# Mutating a minibinder against an Immunity protein 63 domain

The target was an Immunity protein 63 domain-containing protein, possibly a single domain of it, and the binder was a 92-residue helical miniprotein. All structures here were computed, so every effect on binding is a prediction rather than a measurement.

Target sequence: MVSNFGELQKTVSLIGAKLGAPKSMLLVRESSPEDGTPHVEFKSEGFEYVSSERGYEIFRKHTHSLDELLFWIISRVAFNMAVDYELSHRAAGKDSRIMIFEKYLSELSRINKEWGKKASDEIEAVLLAAPFSDS

Starting design: DDDDEEIEERLEDLIKRLLKILIFQELQGEPVGSPRDVDRFVDRLFEGDDPEEFREAIDELIERIESSEGNPRVNRKVIRLLRRIYDLARRR

Folding the sequences together gives this model.
Amino acid sequence: MVSNFGELQKTVSLIGAKLGAPKSMLLVRESSPEDGTPHVEFKSEGFEYVSSERGYEIFRKHTHSLDELLFWIISRVAFNMAVDYELSHRAAGKDSRIMIFEKYLSELSRINKEWGKKASDEIEAVLLAAPFSDS
Amino acid sequence: DDDDEEIEERLEDLIKRLLKILIFQELQGEPVGSPRDVDRFVDRLFEGDDPEEFREAIDELIERIESSEGNPRVNRKVIRLLRRIYDLARRR
């Protein structure tokens, strides 16, 4: 029961265009390239988002929700772009996570308010355990 | 000259992959090693000019990852990347 990769790809591409992401970042994989890049498996009652490398499964996440699947796909794109942004704009002596998290949160919030809230909660949990360490 | 440029480009690509894994795992609540070790490591990689300090940073991070309780499959991938970065950097 797999009939939706084309529709999923279209949806990811439309949302990803709002991030300014290149088309190559927005490719939805139908099977594992075995380098850790996630792929999507359609199931009878939802979706699985799976990462594997060299025959080993790194993670497998299941959801019934298209919105949750899209969050997993798009947030990874936004995060990768935020890292690329930080590397182009590094400030000596600053915690690199400051710029990365600000950019990641800003972009997700701009395209989806609920996704922005989820990203904010993730960042807050990180900072409770490992606060910024500006010198 | 052309070989040096290729090595630098490949090194930058590997370091980007490493950073994306390390910081994304932190964001997912499954940090590789310690978040403070990651931050210190990144600074040493980008700010240091001394090949010995570069090698020490890599060795120290590998040791901390090997002693950590994180996801063993992510840890193994990070260690492989660190070794590739070390090997590639020795050639420049």

Binder helix 1 laid I23, F24 and L27 against a largely hydrophobic patch around target F79 and F101. Salt bridges flanked the patch, from K20 to target D84 and from E26 to target R97. On helix 2, F46 rested on target L87 and R90, and D43 paired with that arginine. Helix 4 brought K77 and R80 up to target E53.

Each variant was built on the best design so far, the parent sequence. Residues belong to the binder unless marked as the target's.

## 1. F46L and V74L

F46 lay against target L87 and R90, while V74 on helix 4 only grazed target I58. The predicted consequence for complex formation was a large gain, and both mutations were carried forward. L74 now packed against target I58. L46 made lighter contact, and D39 gained a salt bridge to target R90 and a hydrogen bond to the target S96 backbone. Longer reach at 74, room for helix 2 to settle, or both may have helped.

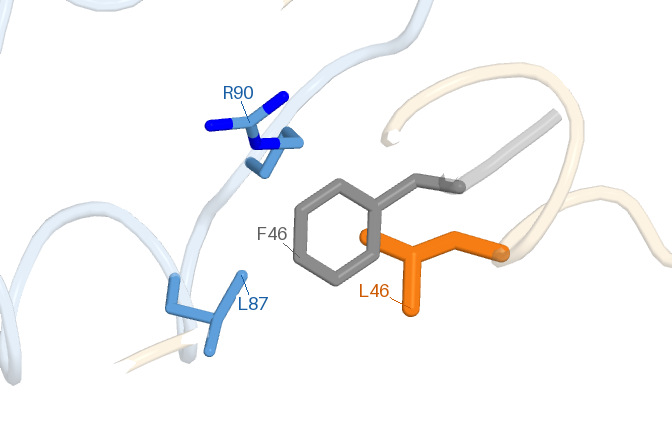
F46L beside target L87 and R90, with the old side chain gray, the new one orange and target residues blue. Here and below, any dashes link polar atoms that lie close in one sampled model; only those that persist from model to model count as bonds in the text.

## 2. K16R and K77G

K16 touched target L87; K77 paired with target E53 and hydrogen-bonded to the target D35 backbone. This pair amounted to a large downgrade in predicted binding. R16 still reached target L87, but G77 lost both polar interactions. Glycine also tends to destabilize helices, making it the likelier cause.

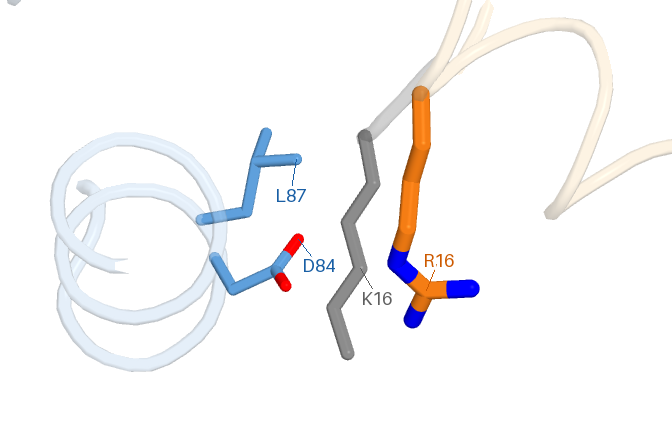
K16R with target D84 and L87.

## 3. L46E and R73D

L46 skimmed target L87 and R90, and R73 leaned on target Y56 near target R54. Predicted affinity sank far below that of the parent sequence. D73 kept the tyrosine contact, and E46 formed no salt bridge with target R90. The contacts explained little, though extra negative charge may suit this acidic target poorly.

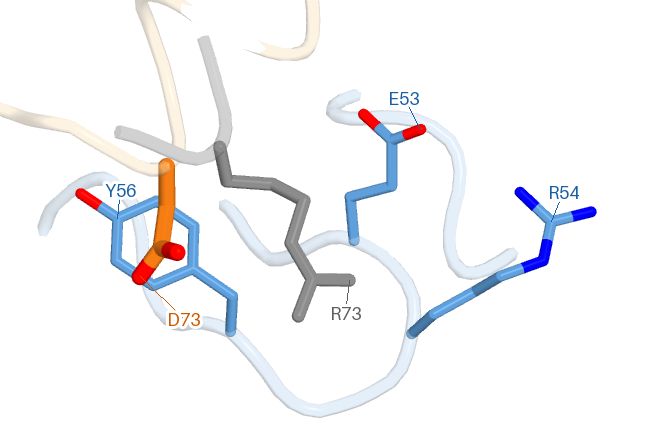
R73D with target E53, R54 and Y56.

## 4. I23V and K77R

I23 nestled among target F79, R97, I100 and F101, and K77 bridged to target E53. The variant showed reduced binding in the model. V23 kept the same neighbors and R77 kept the bridge, so the cause was unclear. The shorter valine may have filled its pocket less snugly.

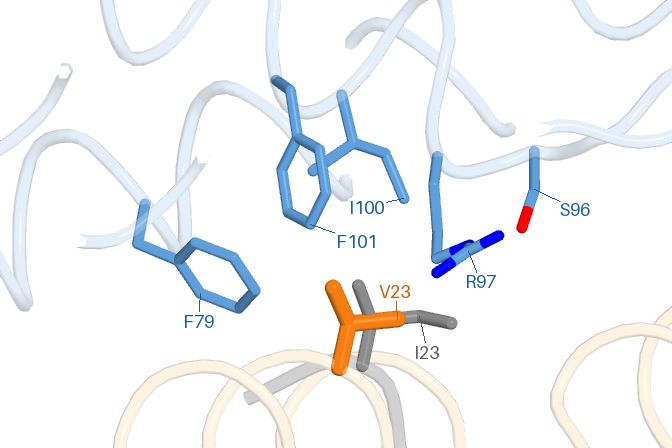
I23V with target F79, R97, I100 and F101.

## 5. K20F and K77I

Both lysines made salt bridges, K20 to target D84 and K77 to target E53. The computed result for complex formation was a large loss. No reliable pose emerged, plausibly because two target carboxylates had been offered hydrophobic groups in place of complementary charges.

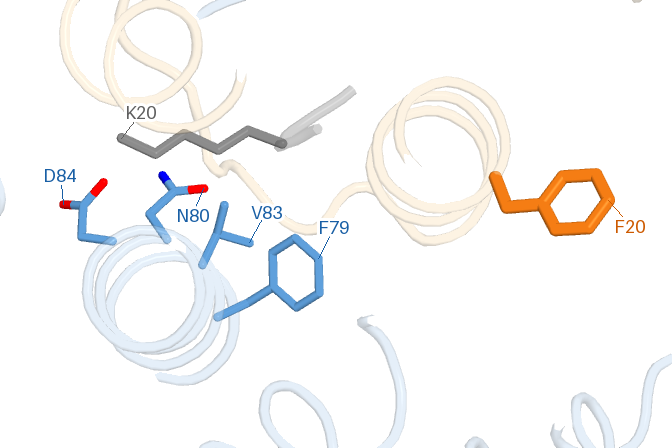
K20F laid onto the parent pose, with target F79, N80, V83 and D84.

## 6. K20H and I23M

Besides making its salt bridge, K20 lay along target N80 and V83; I23 sat against target F79 and F101. Together the mutations were a severe downgrade to expected binding. H20 hydrogen-bonded to target N80 but gave up the bridge, and M23 lost target F101. Either the shorter, mostly neutral histidine or the more flexible methionine could have loosened helix 1.

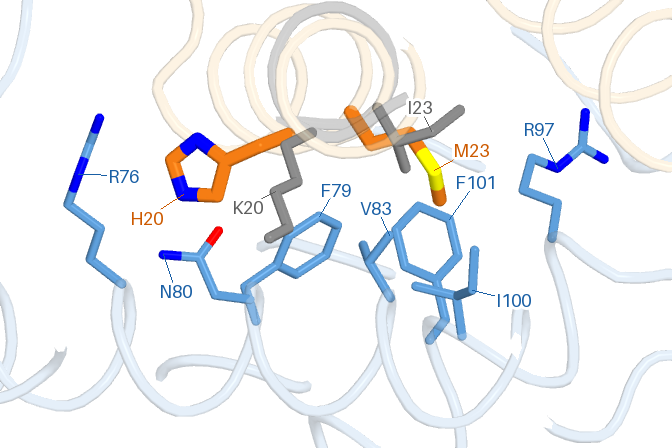
K20H and I23M with target R76, F79, N80 and F101.

## 7. F24Q and R36A

F24 covered target R76 and F79, while R36 on helix 2 sat near the like charge of target R97. Modelled affinity fell well below that of the parent sequence. Q24 hydrogen-bonded to target R76, A36 just brushed target S133, and L27 lost target Y104 and E122. Any relief of repulsion was apparently outweighed, perhaps by losing arginine's reach or placing an amide against target F79.

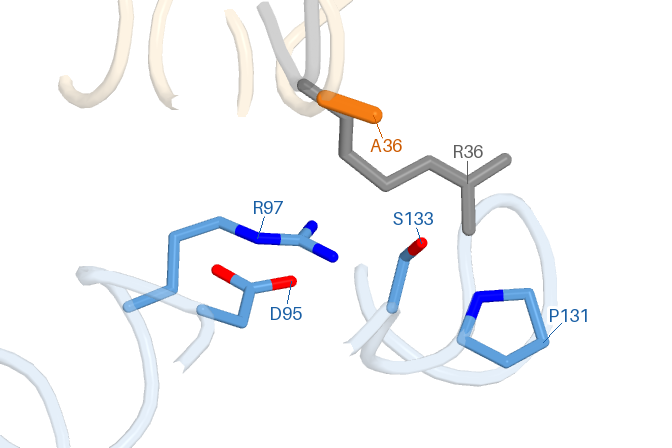
R36A with target D95, R97, P131 and S133.

## 8. I21F and F24G

I21 on helix 1 had no stable target contact, whereas F24 lay on target R76 and F79. The variant showed improved predicted binding and became the parent sequence. F21 only grazed target I58, G24 scarcely met target F79, and R80 gained packing against target R54. These contacts did not readily explain the gain; removing bulk at 24 may have let the binder sit differently.

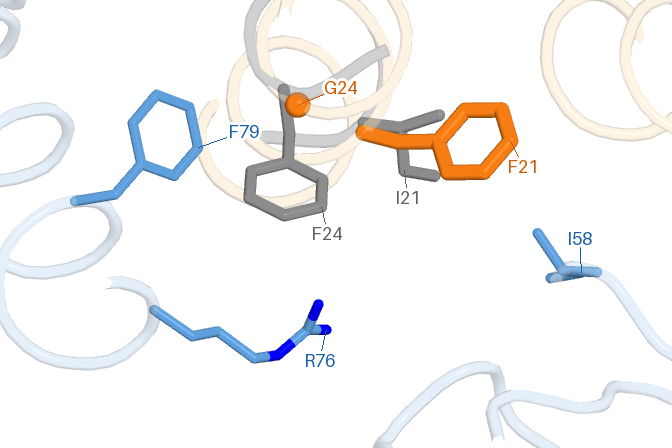
I21F and F24G with target I58, R76 and F79.

## 9. G24M and L46Y

G24 made slight contact with target F79, as did L46 with target L87 and R90. For complex formation, the prediction was a heavy loss. Both larger side chains packed more fully, yet I15 lost target L87 and R36 lost its hydrogen bond to the target S133 backbone. Added bulk may have disturbed the fit elsewhere.

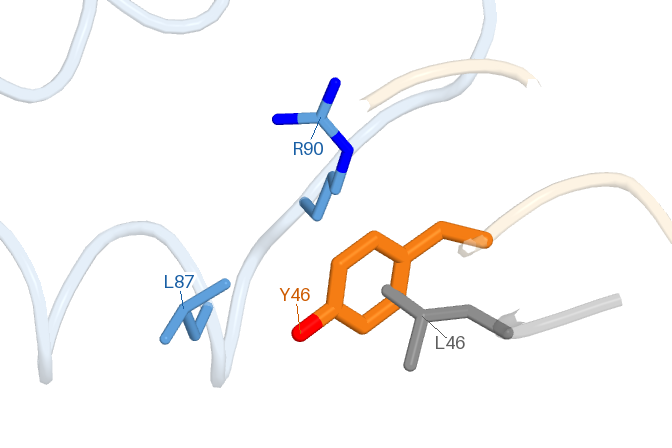
L46Y with target L87 and R90.

## 10. E26Q and L81K

E26 paired with target R97 and touched target V126; L81 on helix 4 had no consistent target partner. The model treated this as a major downgrade to binding. K81 found a salt bridge to target E53, but the pose shifted, Q26 made only marginal contact, and I15 and K16 left target L87. L81 may have supported the binder's own fold, though neither mutation was isolated.

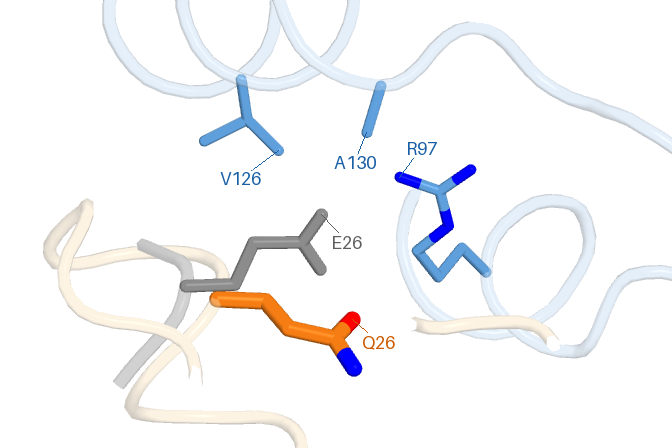
E26Q with target R97, V126 and A130.

## 11. G33D and R73E

G33 lay in a loop without lasting target contact, and R73 rested on target Y56. Expected affinity dropped far beneath that of the parent sequence. There was no dependable pose to inspect. Aspartate might have strained a turn suited to glycine, or E73 might have been unwelcome near target E53.

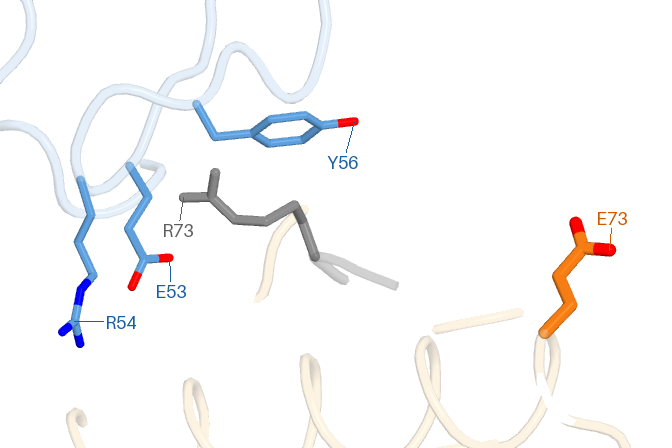
R73E laid onto the parent pose, with target E53, R54 and Y56.

## 12. E26Q and G33D

This variant changed both E26, the partner of target R97, and the loop glycine before helix 2. It showed sharply reduced binding in the prediction. The binder could not be placed with confidence. G33D was shared with the previous variant, which cast suspicion on the loop without proving it responsible.

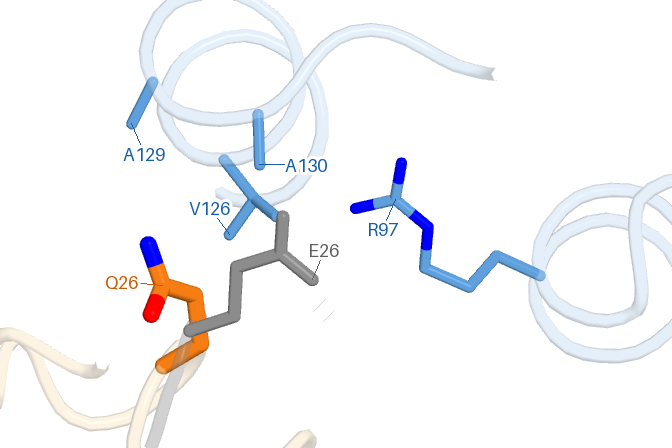
E26Q with target R97, V126, A129 and A130.

## 13. R36P and L81K

By now R36 touched target D95 and hydrogen-bonded to target S133 and S135, while L81 made no regular target contact. The predicted effect on complex formation was a large loss. No trustworthy pose remained. Proline cannot supply arginine's hydrogen bonds, and K81 may again have disturbed the fold.

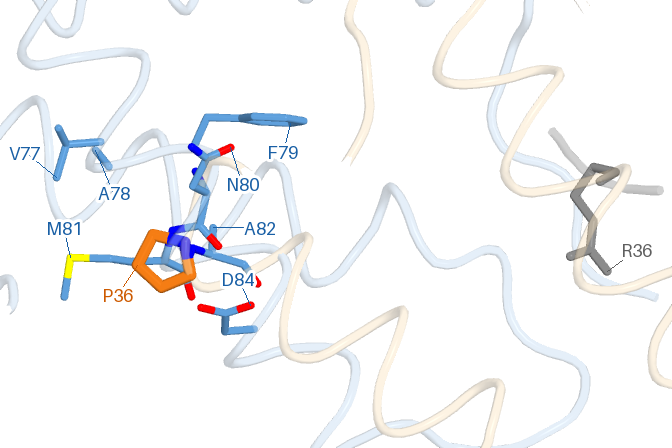
R36P laid onto the parent pose, with target F79, N80 and D84 among the residues drawn.

## 14. I23L and L74E

I23 fitted against target F79, R97 and F101, and L74 against target I58. The pair counted as a steep downgrade in computed binding, and the pose was uncertain. A carboxylate would be a poor partner for target I58, and leucine's different branching may have mattered at 23.

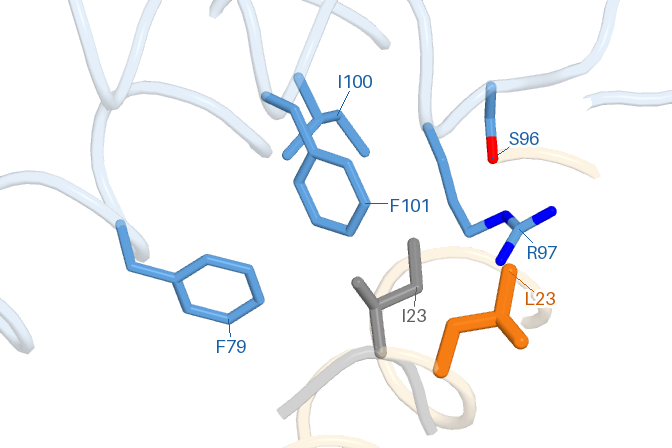
I23L laid onto the parent pose, with target F79, R97, I100 and F101.

## 15. E26G and R36A

E26 held target R97 and V126, and R36 held the target's C-terminal tail. Predicted affinity ended up far below that of the parent sequence. Neither replacement kept a stable contact, and the binder moved, suggesting that these long polar side chains had helped fix its position.

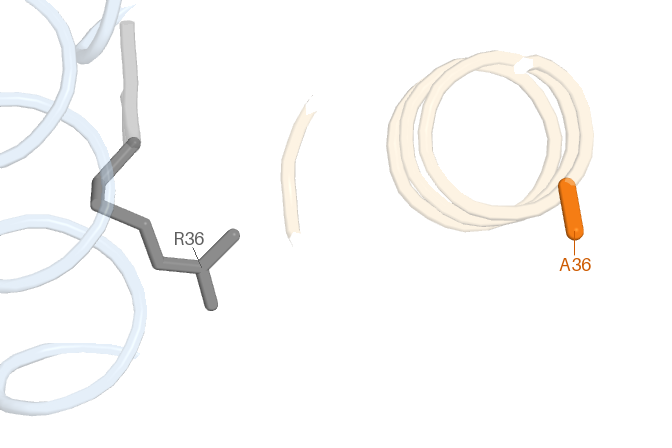
R36A with the old binder laid onto the new pose, and no target residue close enough to draw.

## 16. E26R and K77D

E26 and K77 each faced an opposite charge, target R97 and target E53 respectively. The variant showed greatly reduced modelled binding. It had no convincing pose, consistent with turning two attractive pairs into repulsive ones.

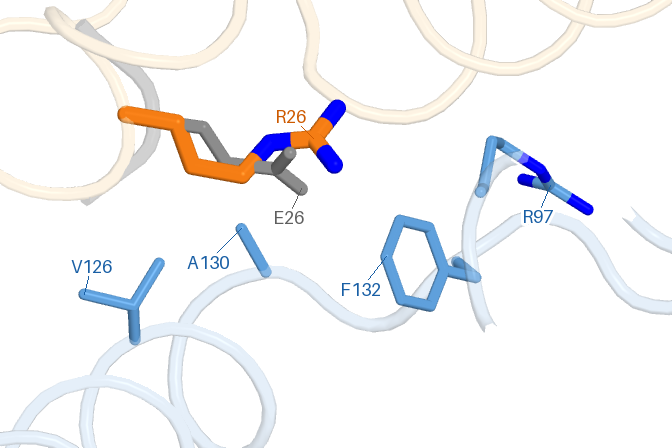
E26R with target R97, V126, A130 and F132.

## 17. E26Q and E53V

E26 bridged to target R97, while the binder's own E53, on helix 3, had no persistent target contact. The prediction for complex formation was essentially no difference, and the parent sequence was retained. Q26 hydrogen-bonded to target R97 and still touched target V126; V53 stayed out of the interface. A neutral amide could apparently serve at 26, pointing toward L81K and G33D as the larger problems in variants 10 and 12.

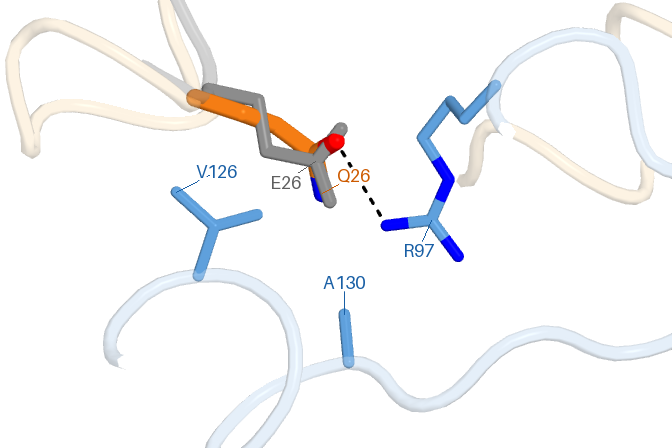
E26Q with target R97, V126 and A130.

## 18. E26Y and Q28E

E26 lay against target R97 and V126, and Q28 on helix 1 brushed target F59 and K61. This was a large downgrade to predicted binding. Without a credible pose, there was no evidence that E28 paired with target K61. Tyrosine may have been too bulky at 26.

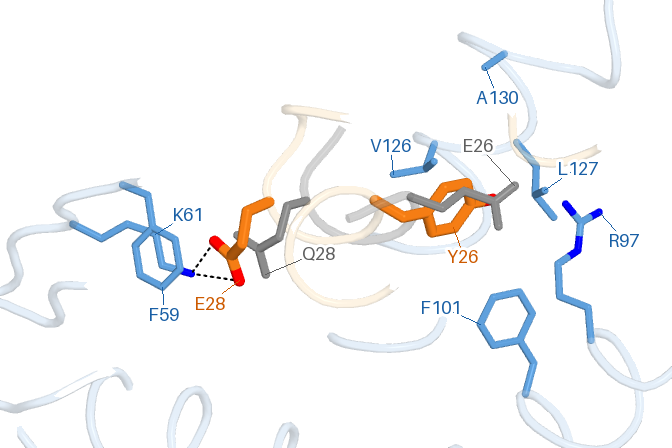
E26Y and Q28E with target F59, K61, R97 and V126.

## 19. V42L and L46F

On helix 2, V42 packed against target R90, and L46 lightly met target L87 and R90. Computed affinity fell below that of the parent sequence. L42 kept its contact and F46 regained its original packing, but L27 lost target I123 and R36 lost its bond to the target S133 backbone. As with Y46, bulk here seemed to cost contacts elsewhere.

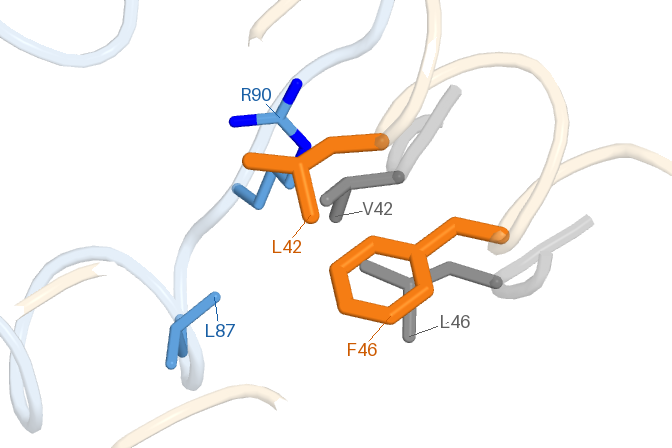
V42L and L46F with target L87 and R90.

## The resulting design

Variant 8 was the best overall, carrying I21F, F24G, F46L and V74L. It was predicted to bind far better than the start, with a confidently modelled interface.

Final sequence: DDDDEEIEERLEDLIKRLLKFLIGQELQGEPVGSPRDVDRFVDRLLEGDDPEEFREAIDELIERIESSEGNPRLNRKVIRLLRRIYDLARRR

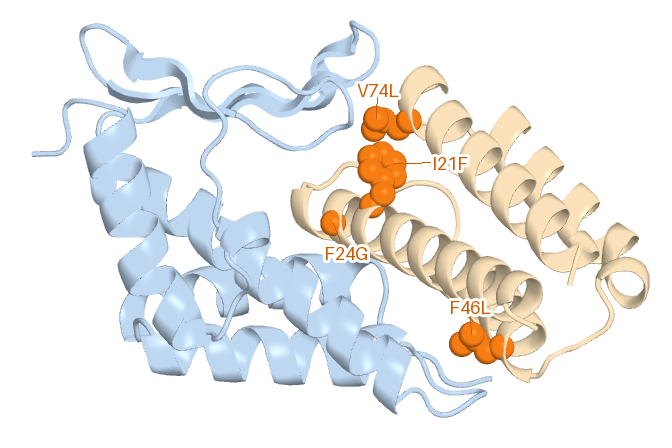
The final complex, with the target pale blue, the binder pale orange and side chains that differ from the start as orange spheres.

## What this target wants

Mutations always came in pairs, so preferences at single positions remain inferences. The predictions favored an aliphatic center on helix 1, with I23 and L27 against target F79 and F101, extended by I15 and L19 on target L87 and V83. On helix 4, they favored leucine at 74 against target I58 and arginine at 73 on target Y56.

Around these, they favored complementary charges: K20 for target D84, D39 and D43 for target R90, and K77 and R80 for target E53. Position 26 suited glutamate or glutamine facing target R97, and position 36 suited an arginine hydrogen-bonding to the target's tail.

More local packing did not reliably help, since glycine at 24 and leucine at 46 fared better than the bulkier residues tried. The predictions argued against removing or reversing the lysine charges at 20 and 77, reshaping I23, or putting acids at 46, 73 or 74. They also disfavored G33D and L81K, although neither original residue steadily touched the target.